# Minibinder mutations at the loop surface of a pentapeptide repeat protein

A phenylalanine side chain lies in the middle of the target site, with a second phenylalanine and a tyrosine nearby and a border of glycines and polar residues. The site is formed mostly by loops of a pentapeptide repeat-containing protein from Cyanophyceae, and the binder is a helical miniprotein of 75 residues. All structures here are computed, and every statement about binding rests on a calculated assessment of the interface, not on a measurement.

Target sequence: MDANELLKRYENGETKFLEANLNGVNLFGADLIDITLNKADLSNAILIFSYLNRGILNKANLVCTKLNGANLNQASLIDANLHDANLHGATLQGADLRGAVMPDGTIND

Starting binder sequence: PTPKEEAKEGLKEIRKLGHKAIRTGKLADFSEQGRVRNELSDKVLNHMPITEKEREEVEQMFKDFRKEMRKLYLQ

Predicted structure:
């Protein structure tokens, strides 16, 4: 699925994209508040400046994802893989990172 | 200040930071703008007294702003 398809479906009210293949997609500045992306492949995606507030990304693949300045406040990232992700300027206030692989490769347990 | 006034004033600054980040292309400027942007919405929606009507107005202001900025970033 590409970014335009995702955003069109999201804007039409669809919020659940379980196991979506979004590898390498450009979601720069995208409004994805309250989205569900459990087990989605977002590896190498561009999510710079995106809005993922209250998003549910459990077990998502976020390897090498660019999340610079993204809003991840109150997001669920349980068991997500953030290895090599860029979180500079991202905010994670109230986010749930239990079991996540952090950008440096350590497990948040 | 009212929640709407606080949001309007904060968005002026965030707009300036957004134009700067686009002009410079620096990750640090995107990081700064992102942090300030995220903190404003949290403050107005979660840490100020706000009526349901005011919340709807401010949320629409923020939604319109997000669309404005994304259009700018993709140019």
């Amino acid at each position: 699925m590409d970014a335009n398809e995702l955003l069109k479906r999201y804007e039409n009210g669809e919020t659940k994209f379980l196991e979506a293949n979004l590898n390498g997609v450009n979601l720069f500045g995208a409004d994805l508040i309250d989205i569900t992306l459990n087990k989605a492949d977002l590896s190498n995606a561009i999510l710079i400046f995106s809005y993922l507030n209250r998003g549910i990304l459990n077990k998502a693949n976020l390897v090498c994802t660019k999340l610079n300045g993204a809003n991840l406040n109150q997001a669920s990232l349980i068991d997500a893989n953030l290895h090599d992700a860029n979180l500079h300027g991202a905010t994670l206030q109230g986010a749930d990172l239990r079991g996540a692989v952090m950008p440096d490769g350590t497990i948040n347990d | 200040p009212t929640p709407k006034e606080e949001a309007k004033e904060g968005l002026k600054e965030i707009r300036k930071l957004g134009h700067k980040a686009i002009r410079t292309g620096k990750l640090a400027d995107f990081s700064e703008q992102g942090r300030v942007r995220n903190e404003l919405s949290d403050k107005v929606l979660n840490h100020m007294p706000i009526t349901e009507k005011e919340r709807e107005e401010v949320e629409q202001m923020f939604k319109d702003f997000r669309k404005e900025m994304r259009k700018l970033y993709l140019q």

In the starting model, helices 2 and 3 of the binder face the target. On helix 2, F30 lies against target F28, Q33 and R37 meet target F49, and S31 and N38 hydrogen-bond to the loops carrying target H88, A70 and T91. On helix 3, R66 forms a salt bridge with target D31, R70 reaches the backbone of target F28, and Y73 touches both target phenylalanines.

Each mutant is built from and compared with the reference, the best design up to that point, which is initially the starting binder. All mutations are in the binder.

## The F28 loop and the centre of the site

R70→A, in helix 3, is predicted to bind worse. The arginine donates a hydrogen bond to the backbone of target F28 and lies along target G29, whereas alanine makes no lasting contact with the target. Binder R37 picks up a hydrogen bond to the backbone of target S50, but this evidently does not compensate. An exposed loop backbone offers carbonyl oxygens to a long donor side chain, and the loss of that pairing probably explains the result. R70 stays.

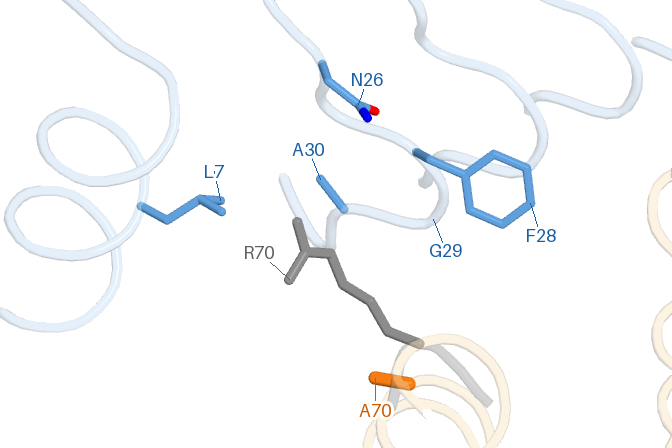
The R70→A mutation beside target N26, F28 and G29, with the old side chain in gray, the new one in orange and the target's residues in blue. Dashes in these pictures mark polar contacts in a single prediction; the description keeps to bonds found in a majority of the models.

G34→H, in helix 2, is disfavored by the calculation. The glycine only grazes target F49, G69 and G89, and with histidine in its place the complex can no longer be modelled reliably, so the new contacts are unknown. A plausible reading is that the helix passes too close to the target here to leave room for a ring. The reference is unchanged.

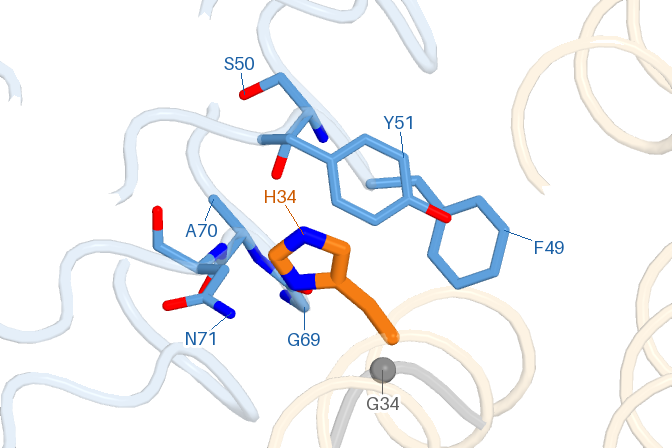
The G34→H mutant laid onto the reference pose, near target F49, G69 and A70.

The double mutant H19→R and Q33→V is predicted to bind far better. Position 19, in helix 1, has no persistent contact with the target as either histidine or arginine. Position 33, in helix 2, rests against target F49 both before and after, but a polar amide gives way to a small hydrocarbon, which should suit an aromatic neighbour.

Other contacts shift as well. Binder L27 now meets target K66, and R70 gains a hydrogen bond to the backbone of target N26 while leaving G29. Binder R37 loses its hydrogen bond to target Y51, and Y73 leaves target F49. Position 33 offers the more direct explanation, but neither mutation is tested alone, so the gain belongs to the pair. This mutant becomes the reference.

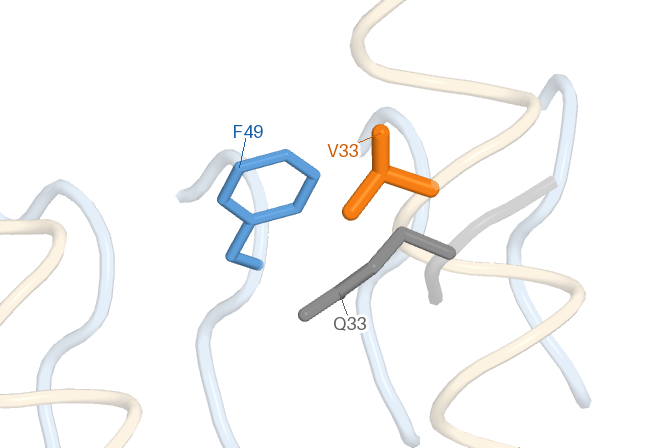
The Q33→V mutation next to target F49.

## Helix 2 and the G69 and G89 loops

N38→Y ranks far worse. In the reference, the asparagine hydrogen-bonds to the backbone of target G69 and A70 and to T91, while nestling against N71 and T91. The tyrosine mutant yields no dependable arrangement of the two chains. A short amide can both donate and accept hydrogen bonds close to the helix, and a long, rigid phenol is unlikely to reproduce that geometry. N38 is retained.

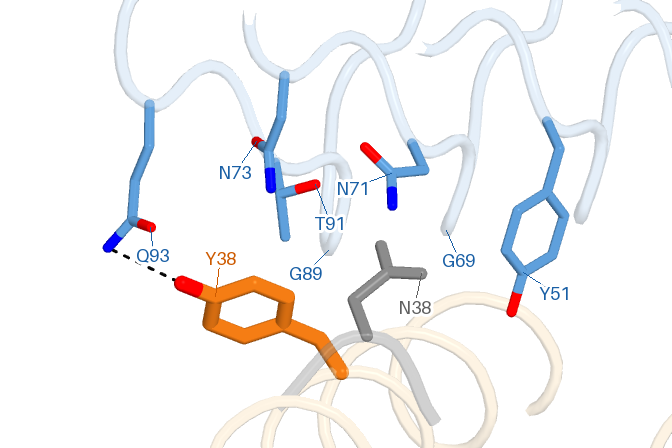
The N38→Y mutation among target G69, N71, G89 and T91.

Together, G34→R and R35→L are predicted to be strongly deleterious. Before mutation, G34 sits just within reach of target F49, G69 and G89, and R35 leans on target G89. Afterwards the binder's placement is too uncertain for contacts to be assigned. Crowding at position 34 would agree with the histidine result, although the loss of R35 may also contribute and the two effects cannot be separated. Neither mutation is kept.

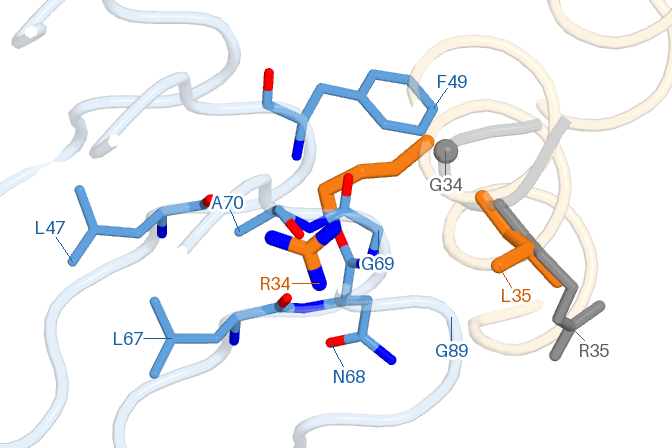
The G34→R and R35→L mutant laid onto the reference pose, near target F49, N68, G69 and G89.

## Helix 3 and the aromatic residues

M69→L is predicted to be neutral. The methionine makes only marginal contact with target F28, while the leucine settles against target F49. Both side chains are aliphatic and similar in volume, and they appear to serve about equally well despite the change of partner. The reference keeps M69.

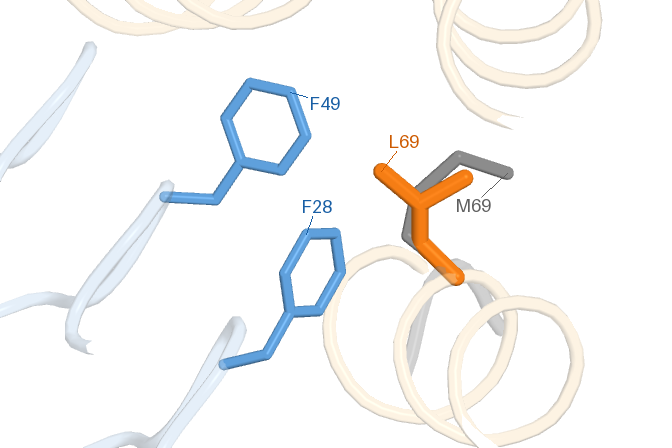
The M69→L mutation with target F28 and F49.

F62→Y is expected to hurt binding. Either ring only brushes target Y51, so the contacts do not explain the difference. The added hydroxyl may be poorly accommodated in a place otherwise suited to a nonpolar ring, but this is conjecture. F62 remains.

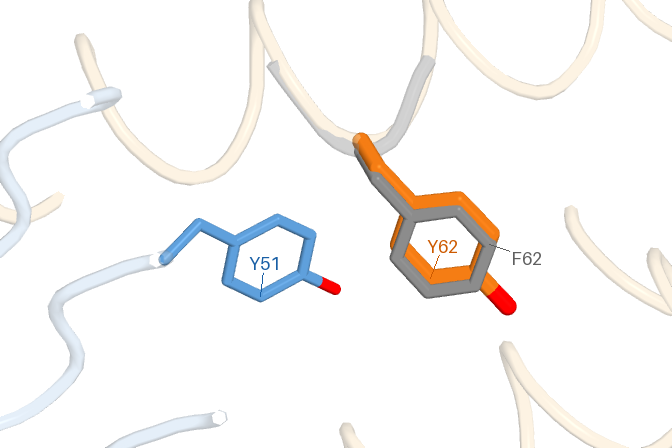
The F62→Y mutation near target Y51.

M69→F ranks worse than the reference. Unlike methionine, the new ring makes substantial contact with both target F28 and F49. Binder F65 also comes to rest on F49, while binder F30 loses its contact with that residue. Since leucine is tolerated here, the likely difficulty is the larger, stiffer ring, which may disturb its neighbours more than it adds to the interface. The mutation is discarded.

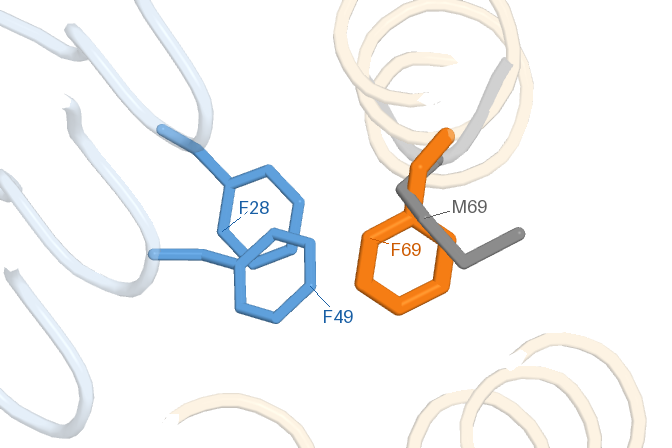
The M69→F mutation with target F28 and F49.

## Helix 2 between F49 and T91

R37→F is predicted to bind better. The arginine hydrogen-bonds to the backbone of target F49 and G69 and lies against F49 and Y51. Phenylalanine gives up those hydrogen bonds and keeps only the contact with F49. Around it, binder F65, R66 and M69 all close onto F49 as F30 moves off, and N38 loses its hydrogen bond to target T91.

The target's central ring thus acquires a largely nonpolar enclosure. Burying a charged group is costly, and the arginine's hydrogen bonds may not have repaid that cost. F37 is carried forward in the new reference.

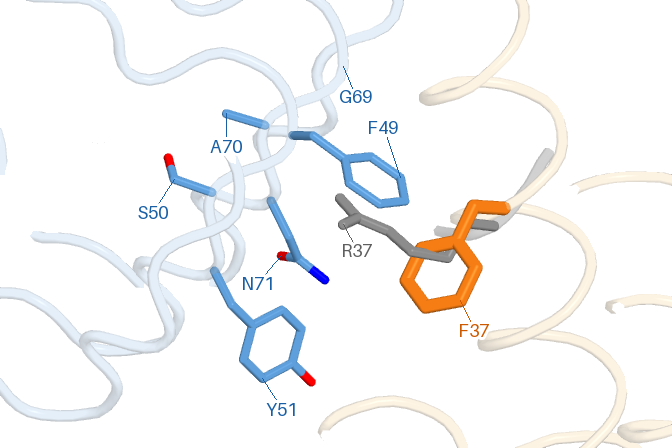
The R37→F mutation beside target F49, Y51 and G69.

N38→Y, now made with F37 present, is again predicted to bind far worse. Here the asparagine bonds to the backbone of target G69 and touches T91. Tyrosine keeps the T91 contact and reaches outward to hydrogen-bond with target Q93, but the backbone bond disappears. A more distant polar contact seems a poor substitute for a close fit against the loop, and the mutant is set aside.

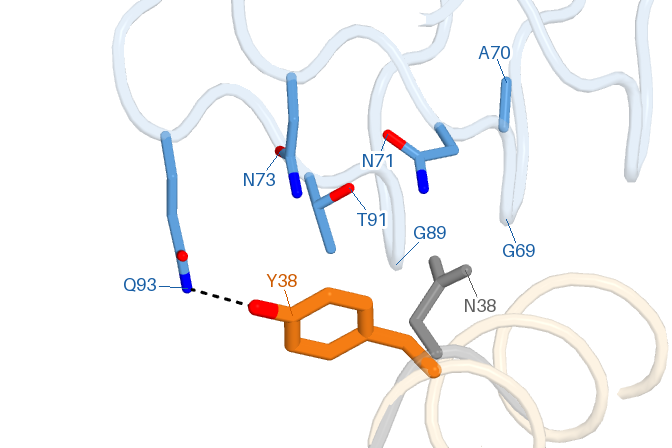
The N38→Y mutation with target G69, T91 and Q93.

N38→R is strongly disfavored by the calculation. In place of the asparagine's contacts with target G69 and T91, the model offers no trustworthy binding geometry. Arginine is a capable hydrogen-bond donor, so polarity alone is apparently not enough. Taken with the tyrosine results, this suggests that the position needs a short side chain. The reference still carries N38.

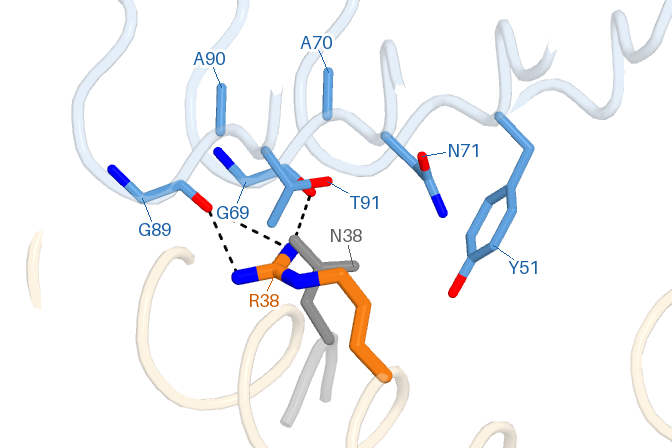
The N38→R mutation among target G69, A70, N71 and T91.

F37→L ranks about the same as the reference. Phenylalanine lies against target F49, whereas leucine has no consistent target contact. Binder F65, R66 and M69 withdraw from F49, and F30 returns to it. Because these losses carry no evident penalty, the earlier gain at position 37 probably owes more to replacing arginine with a nonpolar residue than to the aromatic ring or the contacts gathered around it. With no advantage for leucine, F37 stays.

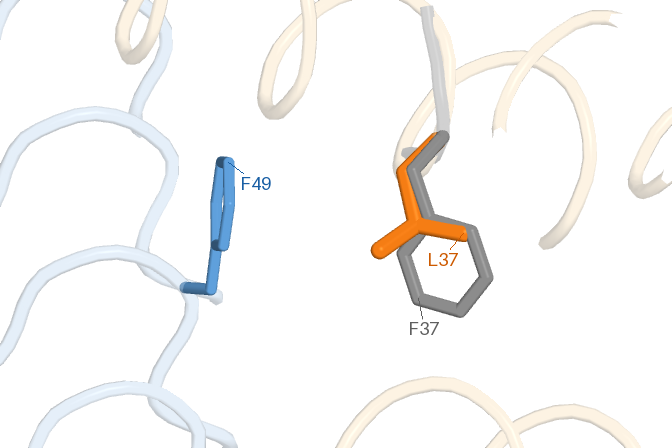
The F37→L mutation near target F49.

## The near end of helix 2, facing K66, I48 and F49

L27→W is expected to hurt binding considerably. The leucine lies against target K66, whose long hydrocarbon stem can accept a nonpolar partner. Tryptophan preserves that contact and adds target I48, while binder F37 gains contact with target Y51. These additions do not account for the large penalty, though the bulky indole may alter how the helix seats. L27 is kept.

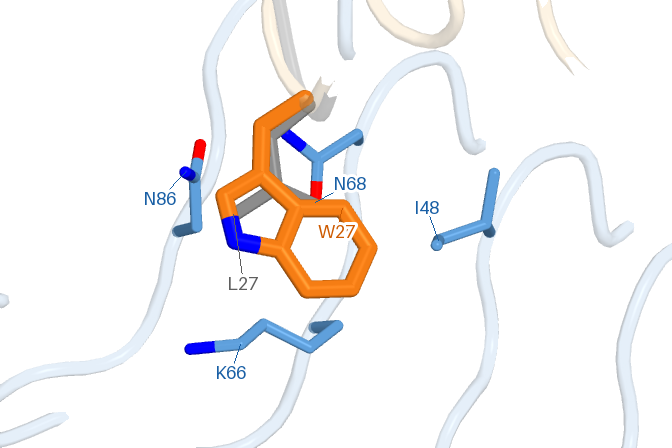
The L27→W mutation beside target I48 and K66.

V33→M is predicted to be highly beneficial. Both residues touch target F49, and no contact is gained or lost elsewhere, so the pattern of contacts alone does not reveal the cause. Methionine is longer and more flexible, and may fit its sulfur and methyl group more closely to the ring. It also suits a helix better than β-branched valine does. Unlike the starting glutamine, it provides this reach without a polar amide. The mutant becomes the reference.

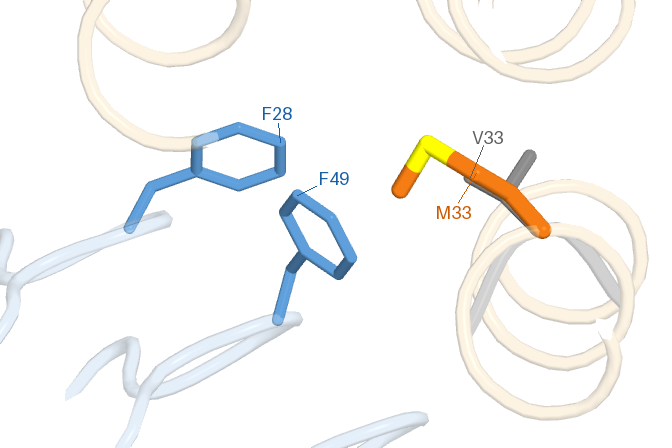
The V33→M mutation with target F28 and F49.

The combination of F30→V and R35→Y ranks far worse. Valine retains the phenylalanine's contacts with target F28 and I48, although it has much less surface to offer them. Tyrosine rests on target G89 and T91, where arginine only skimmed G89. Binder N38 exchanges its hydrogen bond to the backbone of target G89 for one to T91 and gains contact with N71, and binder S41 bonds to target Y51. Thinner packing at position 30, displacement by the ring at 35, or both could be responsible. Neither mutation is adopted.

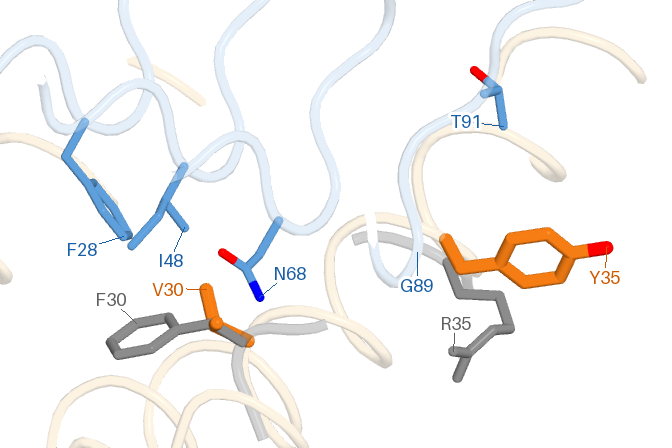
The F30→V and R35→Y mutations with target F28, I48, G89 and T91.

L27→D is predicted to bind worse. Leucine's nonpolar contact with target K66 is replaced by a salt bridge to the same lysine, together with a hydrogen bond from the binder backbone to target N68. Binder F37 gains contact with target Y51, and S41 hydrogen-bonds to it. A salt bridge at the rim of an interface competes with water, and it may be worth less here than a modest hydrophobic contact. The reference is left as it is.

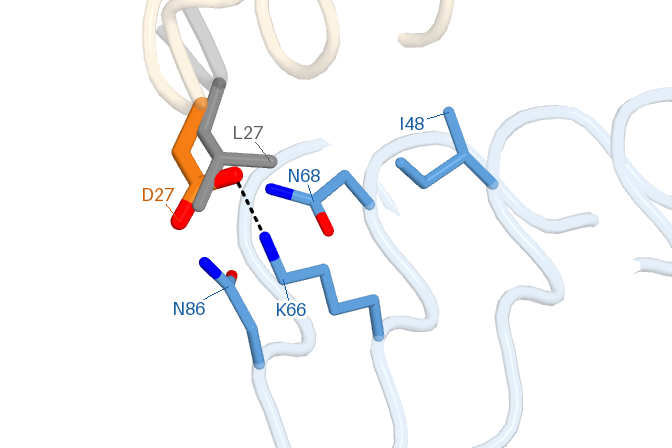
The L27→D mutation near target K66 and N68.

## The overall interface

The best design carries H19→R, Q33→M and R37→F relative to the start. It is predicted to bind far better than the starting binder, and its interface is modelled with confidence.

Final binder sequence: PTPKEEAKEGLKEIRKLGRKAIRTGKLADFSEMGRVFNELSDKVLNHMPITEKEREEVEQMFKDFRKEMRKLYLQ

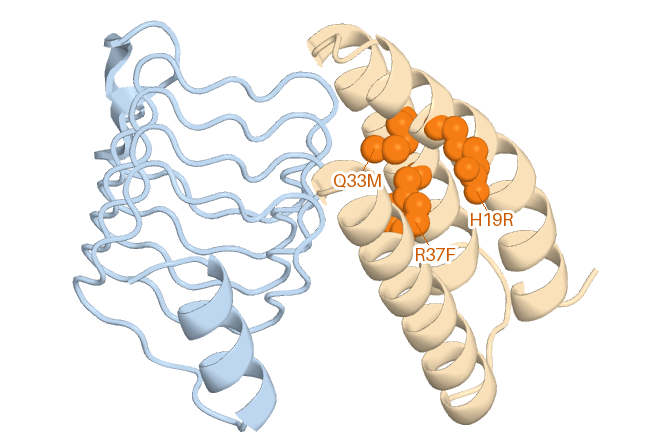
The whole final complex, with the target in pale blue, the binder in pale orange and the side chains that differ from the start as orange spheres.

The predictions favor a nonpolar setting for target F49, which in this design is surrounded by binder M33, F37, F65, M69 and R66. Methionine is clearly preferred to valine at 33. Position 37 accepts phenylalanine or leucine in place of arginine, and position 69 accepts methionine or leucine but does less well with phenylalanine. Nearby, F30 and Y73 cover target F28, and leucine is preferred to both tryptophan and aspartate at 27, against target K66.

Around this core, the predictions favor polar side chains of the right length for the target's loop backbone: a short N38 for G69, A70 and G89, and a long R70 for N26 and F28. Binder S31 also hydrogen-bonds to target N68 and H88, R66 forms a salt bridge with target D31, and K63 touches D31, although no mutant tests these positions.

The main thing the calculations discourage is added bulk at positions 27, 34, 38 and 69, along with a hydroxyl on F62. F30 and R35 are best retained, with the caveat that each is changed only alongside another residue. On this target, side chains that match the available space and polarity are predicted to do better than those that simply make more contacts.